The target is a peptidyl-prolyl cis-trans isomerase from an archaeon, an enzyme that rotates the peptide bond before proline. The sequence used here may be one domain of it.

Target sequence: MLLASGCTDTGNDGGAGESVKAGDTVHVDYVGKLENGTVFDTSIEEVAVEAGIYIEGRDYSPLTFEAGAGQMITGFDEGVIGMKVGEEKTLTIPPEDAYGEYDEANIQAVPLEDLGLPEPPVEGQKLMTMYGTRVTVLSANETHATIDFNHELAGKTLIFDITLVSIGSS

The site has a greasy, aromatic pocket lined by the target's Y30, F40, L63, F76, Y99 and F160, with D41 as a charge among them. To one side run the strand residues Q125 to T129 and M130 just beyond, flanked by L115, L117 and F149. R134 adds a positive charge, and a loop from I55 to D59 forms another edge.

The binder is a 77-residue miniprotein. Its first residues run along the target's M128 strand, helix 1 follows, a loop from R27 to P33 enters the pocket, and helices 2 and 3 lean on M130 and Y131.

Starting design: LRLVLFSAENEEAARRFMEEYENRSYRTPGRLPRTLEEAKRRVREAFERALRRYGEDEEMRRALEELRRRLEEGRRQ

Predicted complex (target, then binder):
Amino acid sequence: MLLASGCTDTGNDGGAGESVKAGDTVHVDYVGKLENGTVFDTSIEEVAVEAGIYIEGRDYSPLTFEAGAGQMITGFDEGVIGMKVGEEKTLTIPPEDAYGEYDEANIQAVPLEDLGLPEPPVEGQKLMTMYGTRVTVLSANETHATIDFNHELAGKTLIFDITLVSIGSS
Amino acid sequence: LRLVLFSAENEEAARRFMEEYENRSYRTPGRLPRTLEEAKRRVREAFERALRRYGEDEEMRRALEELRRRLEEGRRQ
């Protein structure tokens, strides 16, 4: 009985104003933008439609992930720590904490026989690697295709407007 | 280096696979796979999802299965 009075501060903030900690499962809405304001991705259907990037069949719902577990790019994963439910936050994520710097060494000439294509590729054609990444044919001739293996967002600072929708196991 | 290509004869199947892959396994702000095994698993799971969603259409199912086969055969060739 006598010990309850000295420990009351442990209960006053924990339930109200709970904030994201590493290991929490979180549900986050986001709008991803380039520095010029171009929206490149969102979890919100209405935003995708308005920005002209709507994808039929995609599940537009809050992103679910384990905070601090390395499932997301570093700037996003770390950026949700400390957020409270209903809080909105803008993350500005430099390339080193996102998809990396653009590197000209990732532009490579690939012999056409290594591509397994029925015909030579054309400039602008998108190819997919065994890692599932999309790459772009910059040019091709009768023997080689020059391919840009950089991620589409390499070298870009990414701006995410995020909302913490909930904390919980689902 | 291994590449799987979108082609005219497989374009719709490739698009449906890429929707499933990007929606769950490669979409921003998700990180890139760090190992070949993780990449293979993500690709396999995306095909399984695409087949579940679109596989009742027999033409689409066959196209998706052929695309998966080409991707796996290219990795071994």

Everything below is computed: a structure prediction model's interface score, not a laboratory assay, labels each mutation. The starting design is the first working design, and each step is compared with the working design of that moment.

## Step 1: V4L, R27P

Q: V4 sits in the binder's first segment, where its backbone hydrogen-bonds with the backbone of M128 and its side chain packs there too. R27, in the loop before the pocket, lies against R58, a like charge. What happens with V4->L and R27->P together?

A: The pair is predicted to be neutral, and the working design stays as it was. L4 now packs on T129 without the M128 backbone bond, while P27 only grazes L63. Relief from the R27–R58 repulsion may offset the lost bond, though the pair cannot show this.

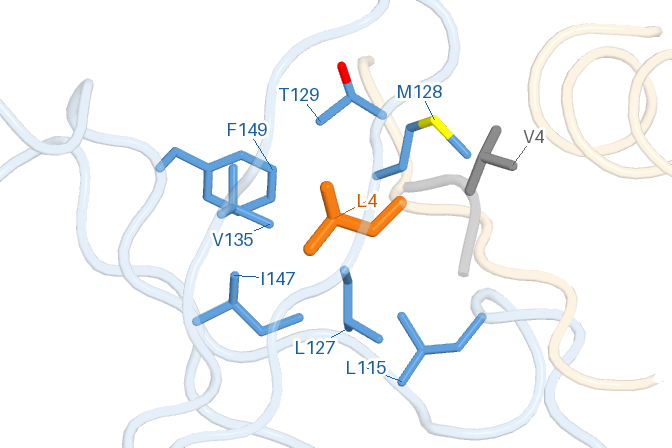
V4->L near L127, M128 and T129, with the old side chain gray, the new one orange, the target's residues blue, and the old binder laid onto the new pose. These views use one predicted model apiece and draw its polar contacts as dashes; the discussion ignores those that don't recur across predictions.

## Step 2: E19L

Q: E19 is on helix 1 and makes only slight contact with the target's E56. What does E19->L do?

A: This mutation is predicted to be beneficial, and L19 joins the working design. The leucine packs on G57 and R58. A likely reason is that an acid beside the acidic E56 gives way to a neutral side chain that can use the nearby surface.

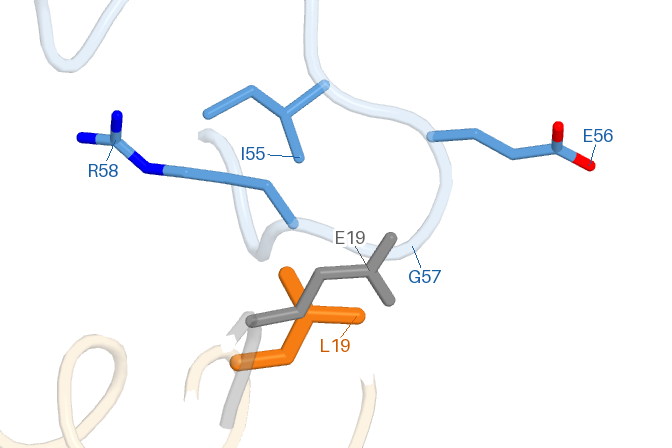
E19->L beside the target's I55, E56, G57 and R58.

## Step 3: P29M, R34H

Q: P29 is deep in the pocket, packing on Y30, L63, M72, I73, F76 and F160, and its backbone pairs with that of I73. R34, further along the loop, has a marginal contact with G70. How does the design take P29->M with R34->H?

A: Badly: the pair is predicted to be strongly deleterious, so neither mutation is kept. M29 holds the I73 backbone bond but no longer packs on M72 or I73, and H34 has no steady contact. The neighboring T28 also loses its backbone bond to Y30. Perhaps a long, flexible methionine fills this pocket less well than compact proline, though R34->H may contribute.

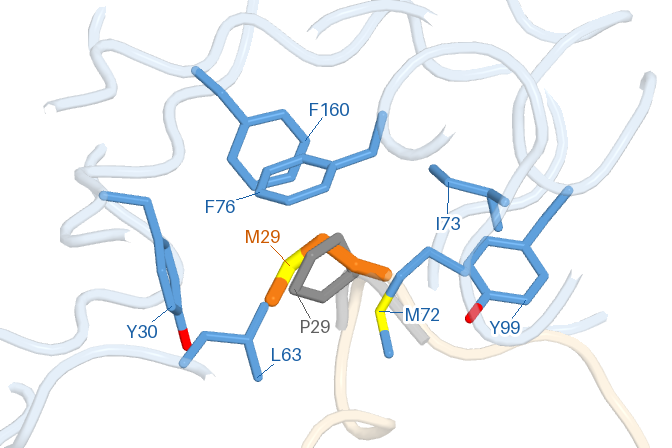
P29->M among the target's Y30, L63, M72, I73, F76, Y99 and F160.

## Step 4: Y21W, P29W, R31G, L32R

Q: Y21, on helix 1, packs on G132. P29 fills the pocket as before. R31 uses its side chain to hydrogen-bond the backbone of G70, pairs backbone to backbone with Q71, and packs on Q71 and M72. L32 packs on Y99 and H151. What if these become W21, W29, G31 and R32?

A: A strongly deleterious result is predicted, and the working design is unchanged. The model does not place the altered binder reliably, so no new contacts can be read. Glycine certainly removes the R31 side chain and its bond to G70, but four mutations at once leave the main culprit unknown.

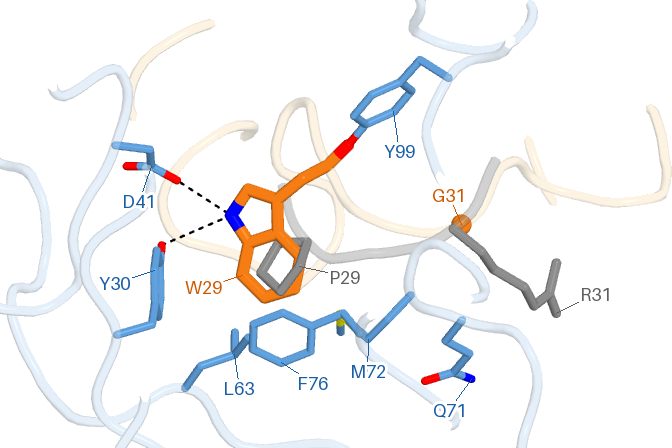
P29->W and R31->G near the target's Y30, D41, L63, Q71, M72, F76 and Y99.

## Step 5: F17V, M18E, N23K, R75L

Q: F17 and M18 on helix 1 both pack on M128. N23, just after that helix, packs on D59 and hydrogen-bonds its backbone through the side chain. R75 on helix 3 packs on M130. Do F17->V, M18->E, N23->K and R75->L add up to a gain?

A: Together they are predicted to be neutral, and none is carried forward. V17 and K23 have no steady contact, L75 still packs on M130, and E18 keeps M128 while forming a salt bridge with R134. That new charge pair may make up for contacts lost elsewhere.

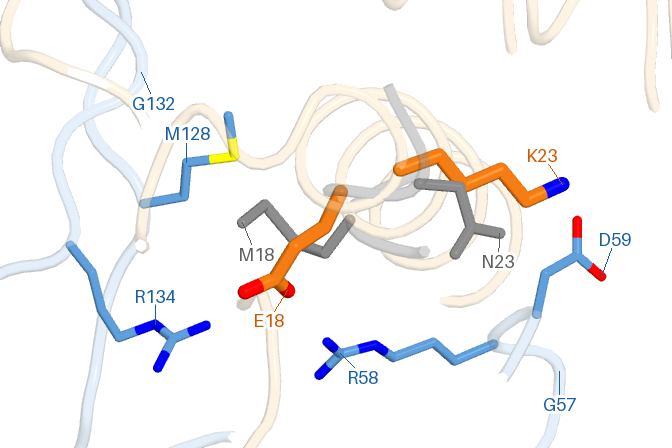
M18->E and N23->K near the target's G57, R58, D59, M128, G132 and R134.

## Step 6: G30R, R75W

Q: G30, in the pocket loop, offers only a backbone hydrogen bond to Y99. R75 packs on M130 from helix 3. What follows from G30->R and R75->W?

A: The model favors the pair, which is predicted to be beneficial, so R30 and W75 enter the working design. R30 keeps the Y99 bond and adds packing on M72; W75 still packs on M130. Both positions gain bulk to cover the target's methionines, a plausible reason, but the credit cannot be divided.

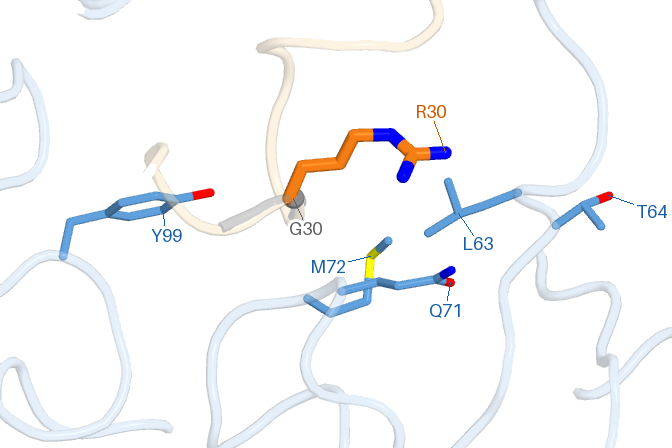
G30->R near the target's L63, T64, Q71, M72 and Y99.

## Step 7: T28Q

Q: T28 stands at the pocket's rim. Its backbone bonds to Y30, its side chain hydrogen-bonds D41, and it packs on F40 and Y99. Can the longer T28->Q do better?

A: Here the mutation is predicted to be deleterious, and T28 remains. Q28 packs on L63 and has a backbone bond to Y99, but the contacts with Y30, F40 and D41 are gone. The larger polar side chain probably suits this mostly aromatic spot less well.

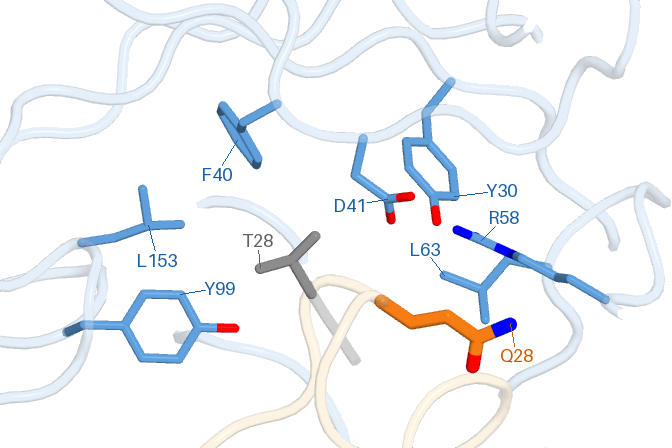
T28->Q near the target's Y30, F40, D41, R58, L63, Y99 and L153.

## Step 8: R2K, N10Q, L32P, L71V

Q: R2, near the binder's start, pairs its backbone with that of M130 and packs there. N10, in the loop before helix 1, has no steady contact, and neither does L71 on helix 3. L32 packs on Y99 and H151. What do K2, Q10, P32 and V71 bring as a set?

A: The set is predicted to be beneficial, and all four mutations are carried forward. K2 packs on D114, Q10 uses its side chain to hydrogen-bond the backbone of E119, P32 keeps Y99 but not H151, and V71 reaches M130. L3, V4 and F6 also gain backbone pairing with D114, M130 and M128. That fuller pairing may explain the gain, but no single mutation earns it.

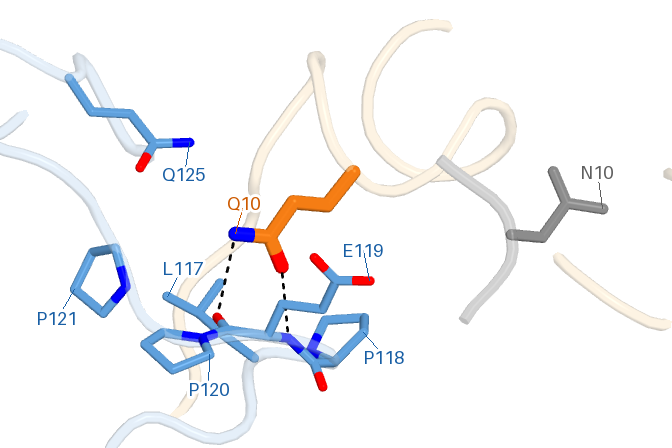
N10->Q near the target's L117, P118, E119, P120, P121 and Q125, with the old binder laid onto the new pose.

## Step 9: F17L, T28Q

Q: F17 now has only a light touch on M128, and T28 keeps its bonds to Y30 and D41 and its packing on F40 and Y99. How do F17->L and T28->Q fare in this newer background?

A: Strongly deleterious is the prediction, and both are dropped. L17 actually packs on M128, whereas Q28 is left with one backbone bond, to D41. The lost packing on F40 and Y99 is a reasonable suspect, but F17->L was changed too.

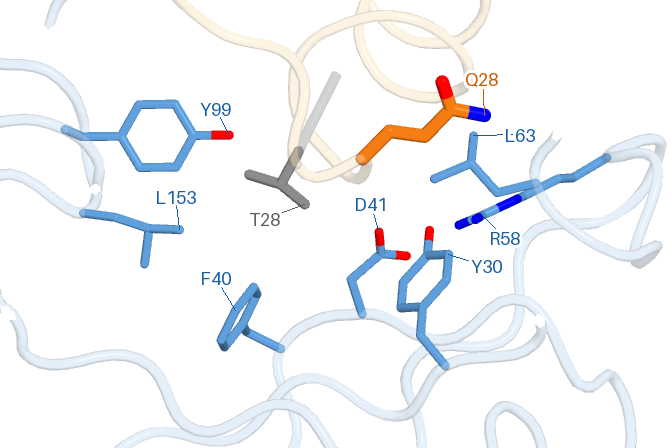
T28->Q in the newer design, near the target's Y30, F40, D41, R58, L63, Y99 and L153.

## Step 10: L5M, E11W, E22D, V71L

Q: L5, in the first segment, packs on L115, L117, L127 and T129. E11 packs on P118. E22, on helix 1, packs on M128 and forms a salt bridge with R134, while V71 packs on M130. What do M5, W11, D22 and L71 change?

A: As a group they are predicted to be deleterious, so the working design stands. M5 swaps L117 for F149 and gains a backbone bond with L115, W11 has no steady contact, and L71 still packs on M130. D22 keeps the salt bridge but loses M128, perhaps because its side chain is shorter. Which change costs most is unresolved.

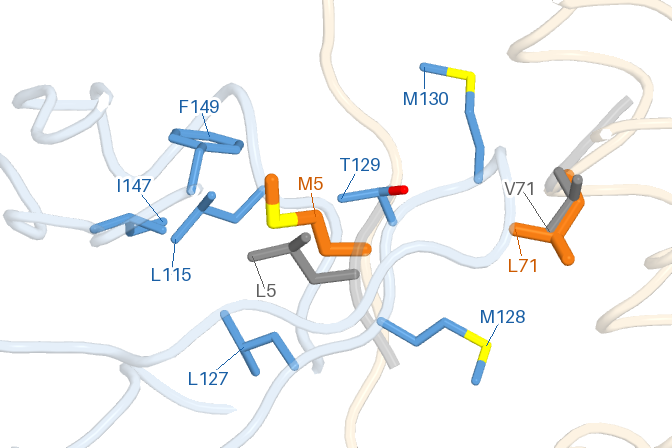
L5->M and V71->L near the target's L115, L127, M128, T129, M130, I147 and F149.

## Step 11: T28Q

Q: T28 still bonds to Y30 through its backbone and to D41 through its side chain, with F40 and Y99 alongside. What does T28->Q do alone in this background?

A: On its own it is predicted to be deleterious, and T28 stays. Yet Q28 looks well connected: backbone bonds to Y30 and D41, packing on F40, Y99 and L153, and a side-chain bond to E152. Its own contacts do not explain the loss. One possibility is the cost of placing a polar amide among aromatic rings.

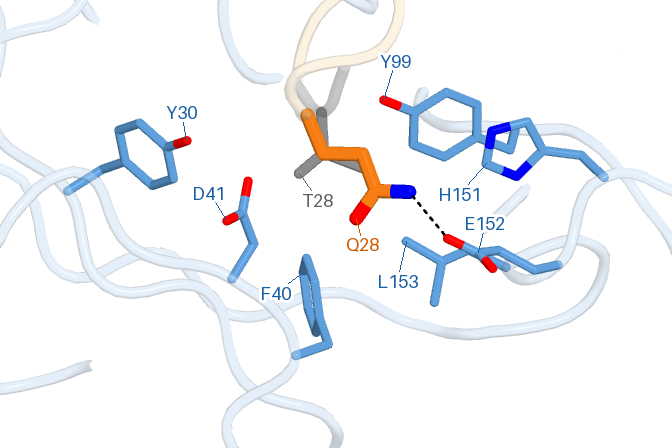
T28->Q alone, near the target's Y30, F40, D41, Y99, H151, E152 and L153.

## Step 12: L5I, F6L, E22L, R53N

Q: L5 packs on L115, L117, L127 and T129. F6 pairs its backbone with that of M128 and packs on M128, T129 and M130. E22 packs on M128 and salt-bridges R134, and R53 on helix 2 lightly meets G57. Do I5, L6, L22 and N53 improve on them?

A: No; the combination is predicted to be deleterious and is set aside. I5 keeps all four packing partners, but L6 packs only on M128, L22 barely reaches R134, and N53 has no steady contact. Uncharged leucine cannot form the salt bridge to R134, a likely part of the cost.

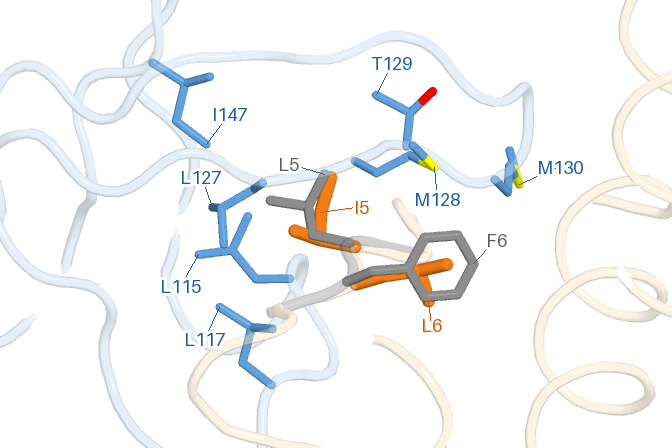
L5->I and F6->L near the target's L115, L117, L127, M128, T129, M130 and I147.

## Step 13: L5K, R27V

Q: L5 lies among L115, L117, L127 and T129, and R27 still sits against the like-charged R58. What is the effect of L5->K with R27->V?

A: The prediction is strongly deleterious, and both mutations are discarded. K5 packs only on G116 and L117, V27 makes faint contacts, and the backbone pairing of L3, V4 and F6 disappears. A charged lysine probably fits poorly in a greasy patch, though R27->V may share the blame.

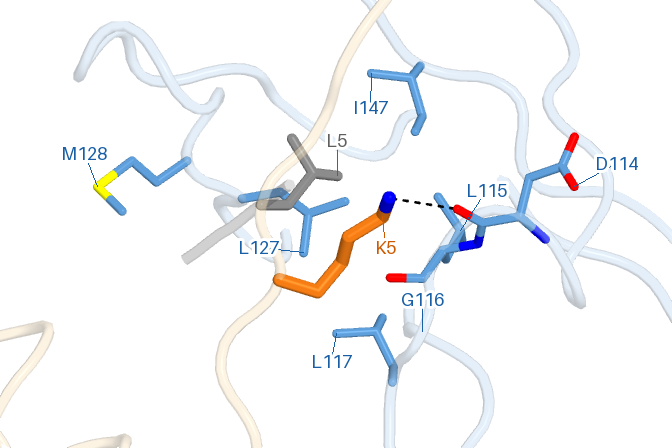
L5->K near the target's D114, L115, G116, L117, L127, M128 and I147.

## Step 14: L3Y

Q: L3 pairs its backbone with that of D114 and packs on F149. Does the larger, aromatic L3->Y help?

A: It is predicted to be neutral, so L3 is retained. Y3 keeps both contacts and adds packing on V110. The spot seems to accept either greasy side chain, and the extra contact brings no clear advantage.

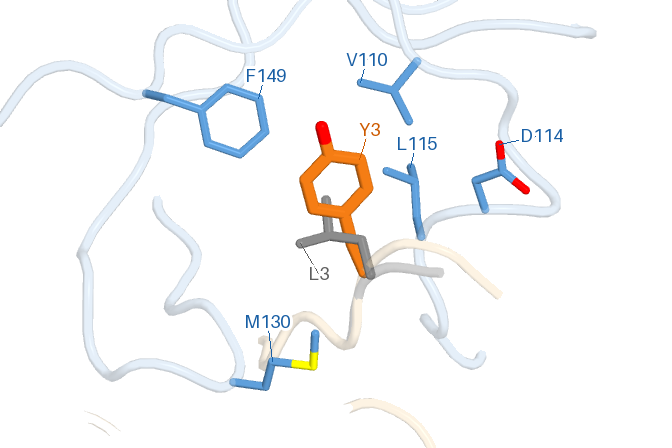
L3->Y near the target's V110, D114, L115, M130 and F149.

## Step 15: L1V, V4A, L19W, T28V

Q: L1 has slight contact with E113 and G116. V4 pairs with and packs on M130, L19 packs on G57 and R58, and T28 holds Y30, F40, Y99 and D41. What do V1, A4, W19 and V28 do together?

A: They are predicted to be deleterious, and none is adopted. V1 packs on G116, A4 keeps its M130 contacts, W19 adds I55, and V28 gains L153 but gives up the D41 bond. N23 meanwhile loses its hold on G57, R58 and D59. Bulky W19 may disturb that neighboring loop, but the step cannot isolate it.

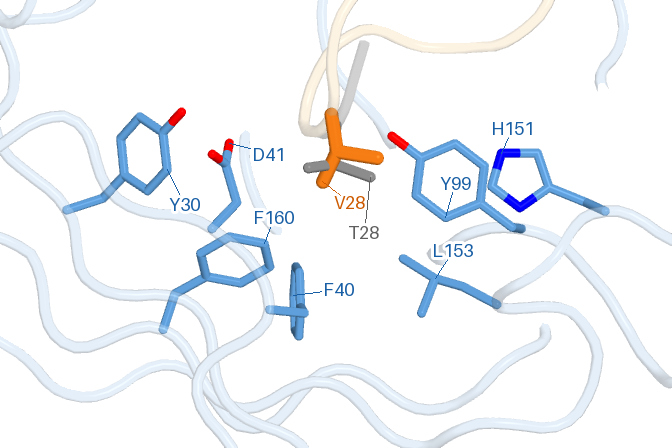
T28->V near the target's Y30, F40, D41, Y99, H151, L153 and F160.

## Step 16: T28I

Q: T28 has its side-chain bond to D41, its backbone bond to Y30, and packing on F40 and Y99. What does the purely greasy T28->I do alone?

A: By itself it is predicted to be neutral, and the working design keeps T28. I28 loses the D41 bond but retains Y30, F40 and Y99 and adds H151, E152, L153 and F160. Broader packing probably compensates for the missing polar bond.

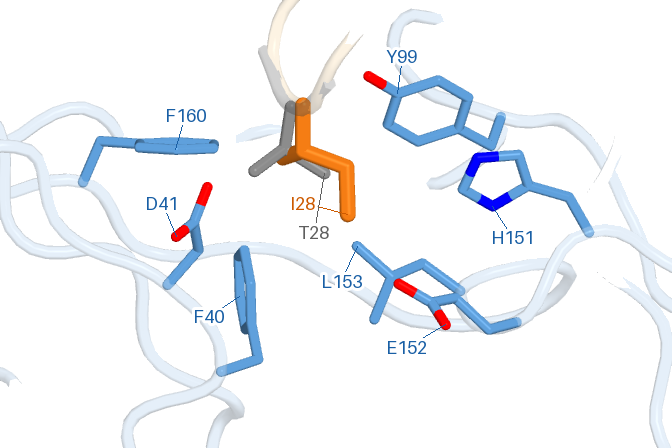
T28->I near the target's F40, D41, Y99, H151, E152, L153 and F160.

## The final design

The best design overall is the working design left by step 8. It carries R2->K, N10->Q, E19->L, G30->R, L32->P, L71->V and R75->W, and is predicted to be a large improvement on the starting design.

Final design: LKLVLFSAEQEEAARRFMLEYENRSYRTPRRPPRTLEEAKRRVREAFERALRRYGEDEEMRRALEELRRRVEEGWRQ

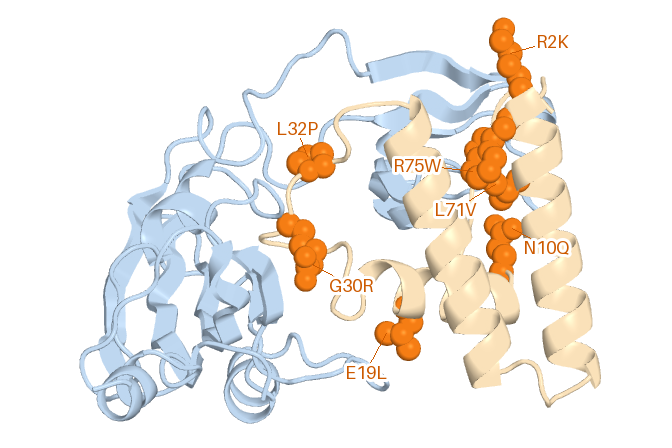
The whole final complex, target pale blue and binder pale orange, with side chains that differ from the start as orange spheres.

## What this target wants from a binder

The predictions favor a compact, greasy residue in the aromatic pocket. P29 fills that role, and both steps that replace it, with methionine or tryptophan, are strongly deleterious, though other mutations came along each time. Beside it, position 28 tolerates threonine or isoleucine, so the D41 bond seems dispensable; glutamine is deleterious in every step that tries it, twice alone.

Along the M128 strand, the predictions favor a first segment whose backbone pairs with the target and whose side chains are greasy. Position 5 faces a leucine-rich patch where lysine looks like a poor choice, and position 3 takes leucine or tyrosine equally well.

Near the I55 to D59 loop, leucine at position 19 has the clearest support, since it was tested alone; an acid beside E56 is best avoided. Toward R134, the acid E22 supplies a fitting opposite charge, and both groups of mutations that altered it were deleterious, without proving it the cause. R30 over M72 and W75 over M130 are favored as a pair, and K2, Q10, P32 and V71 as a set, so their separate worth remains open.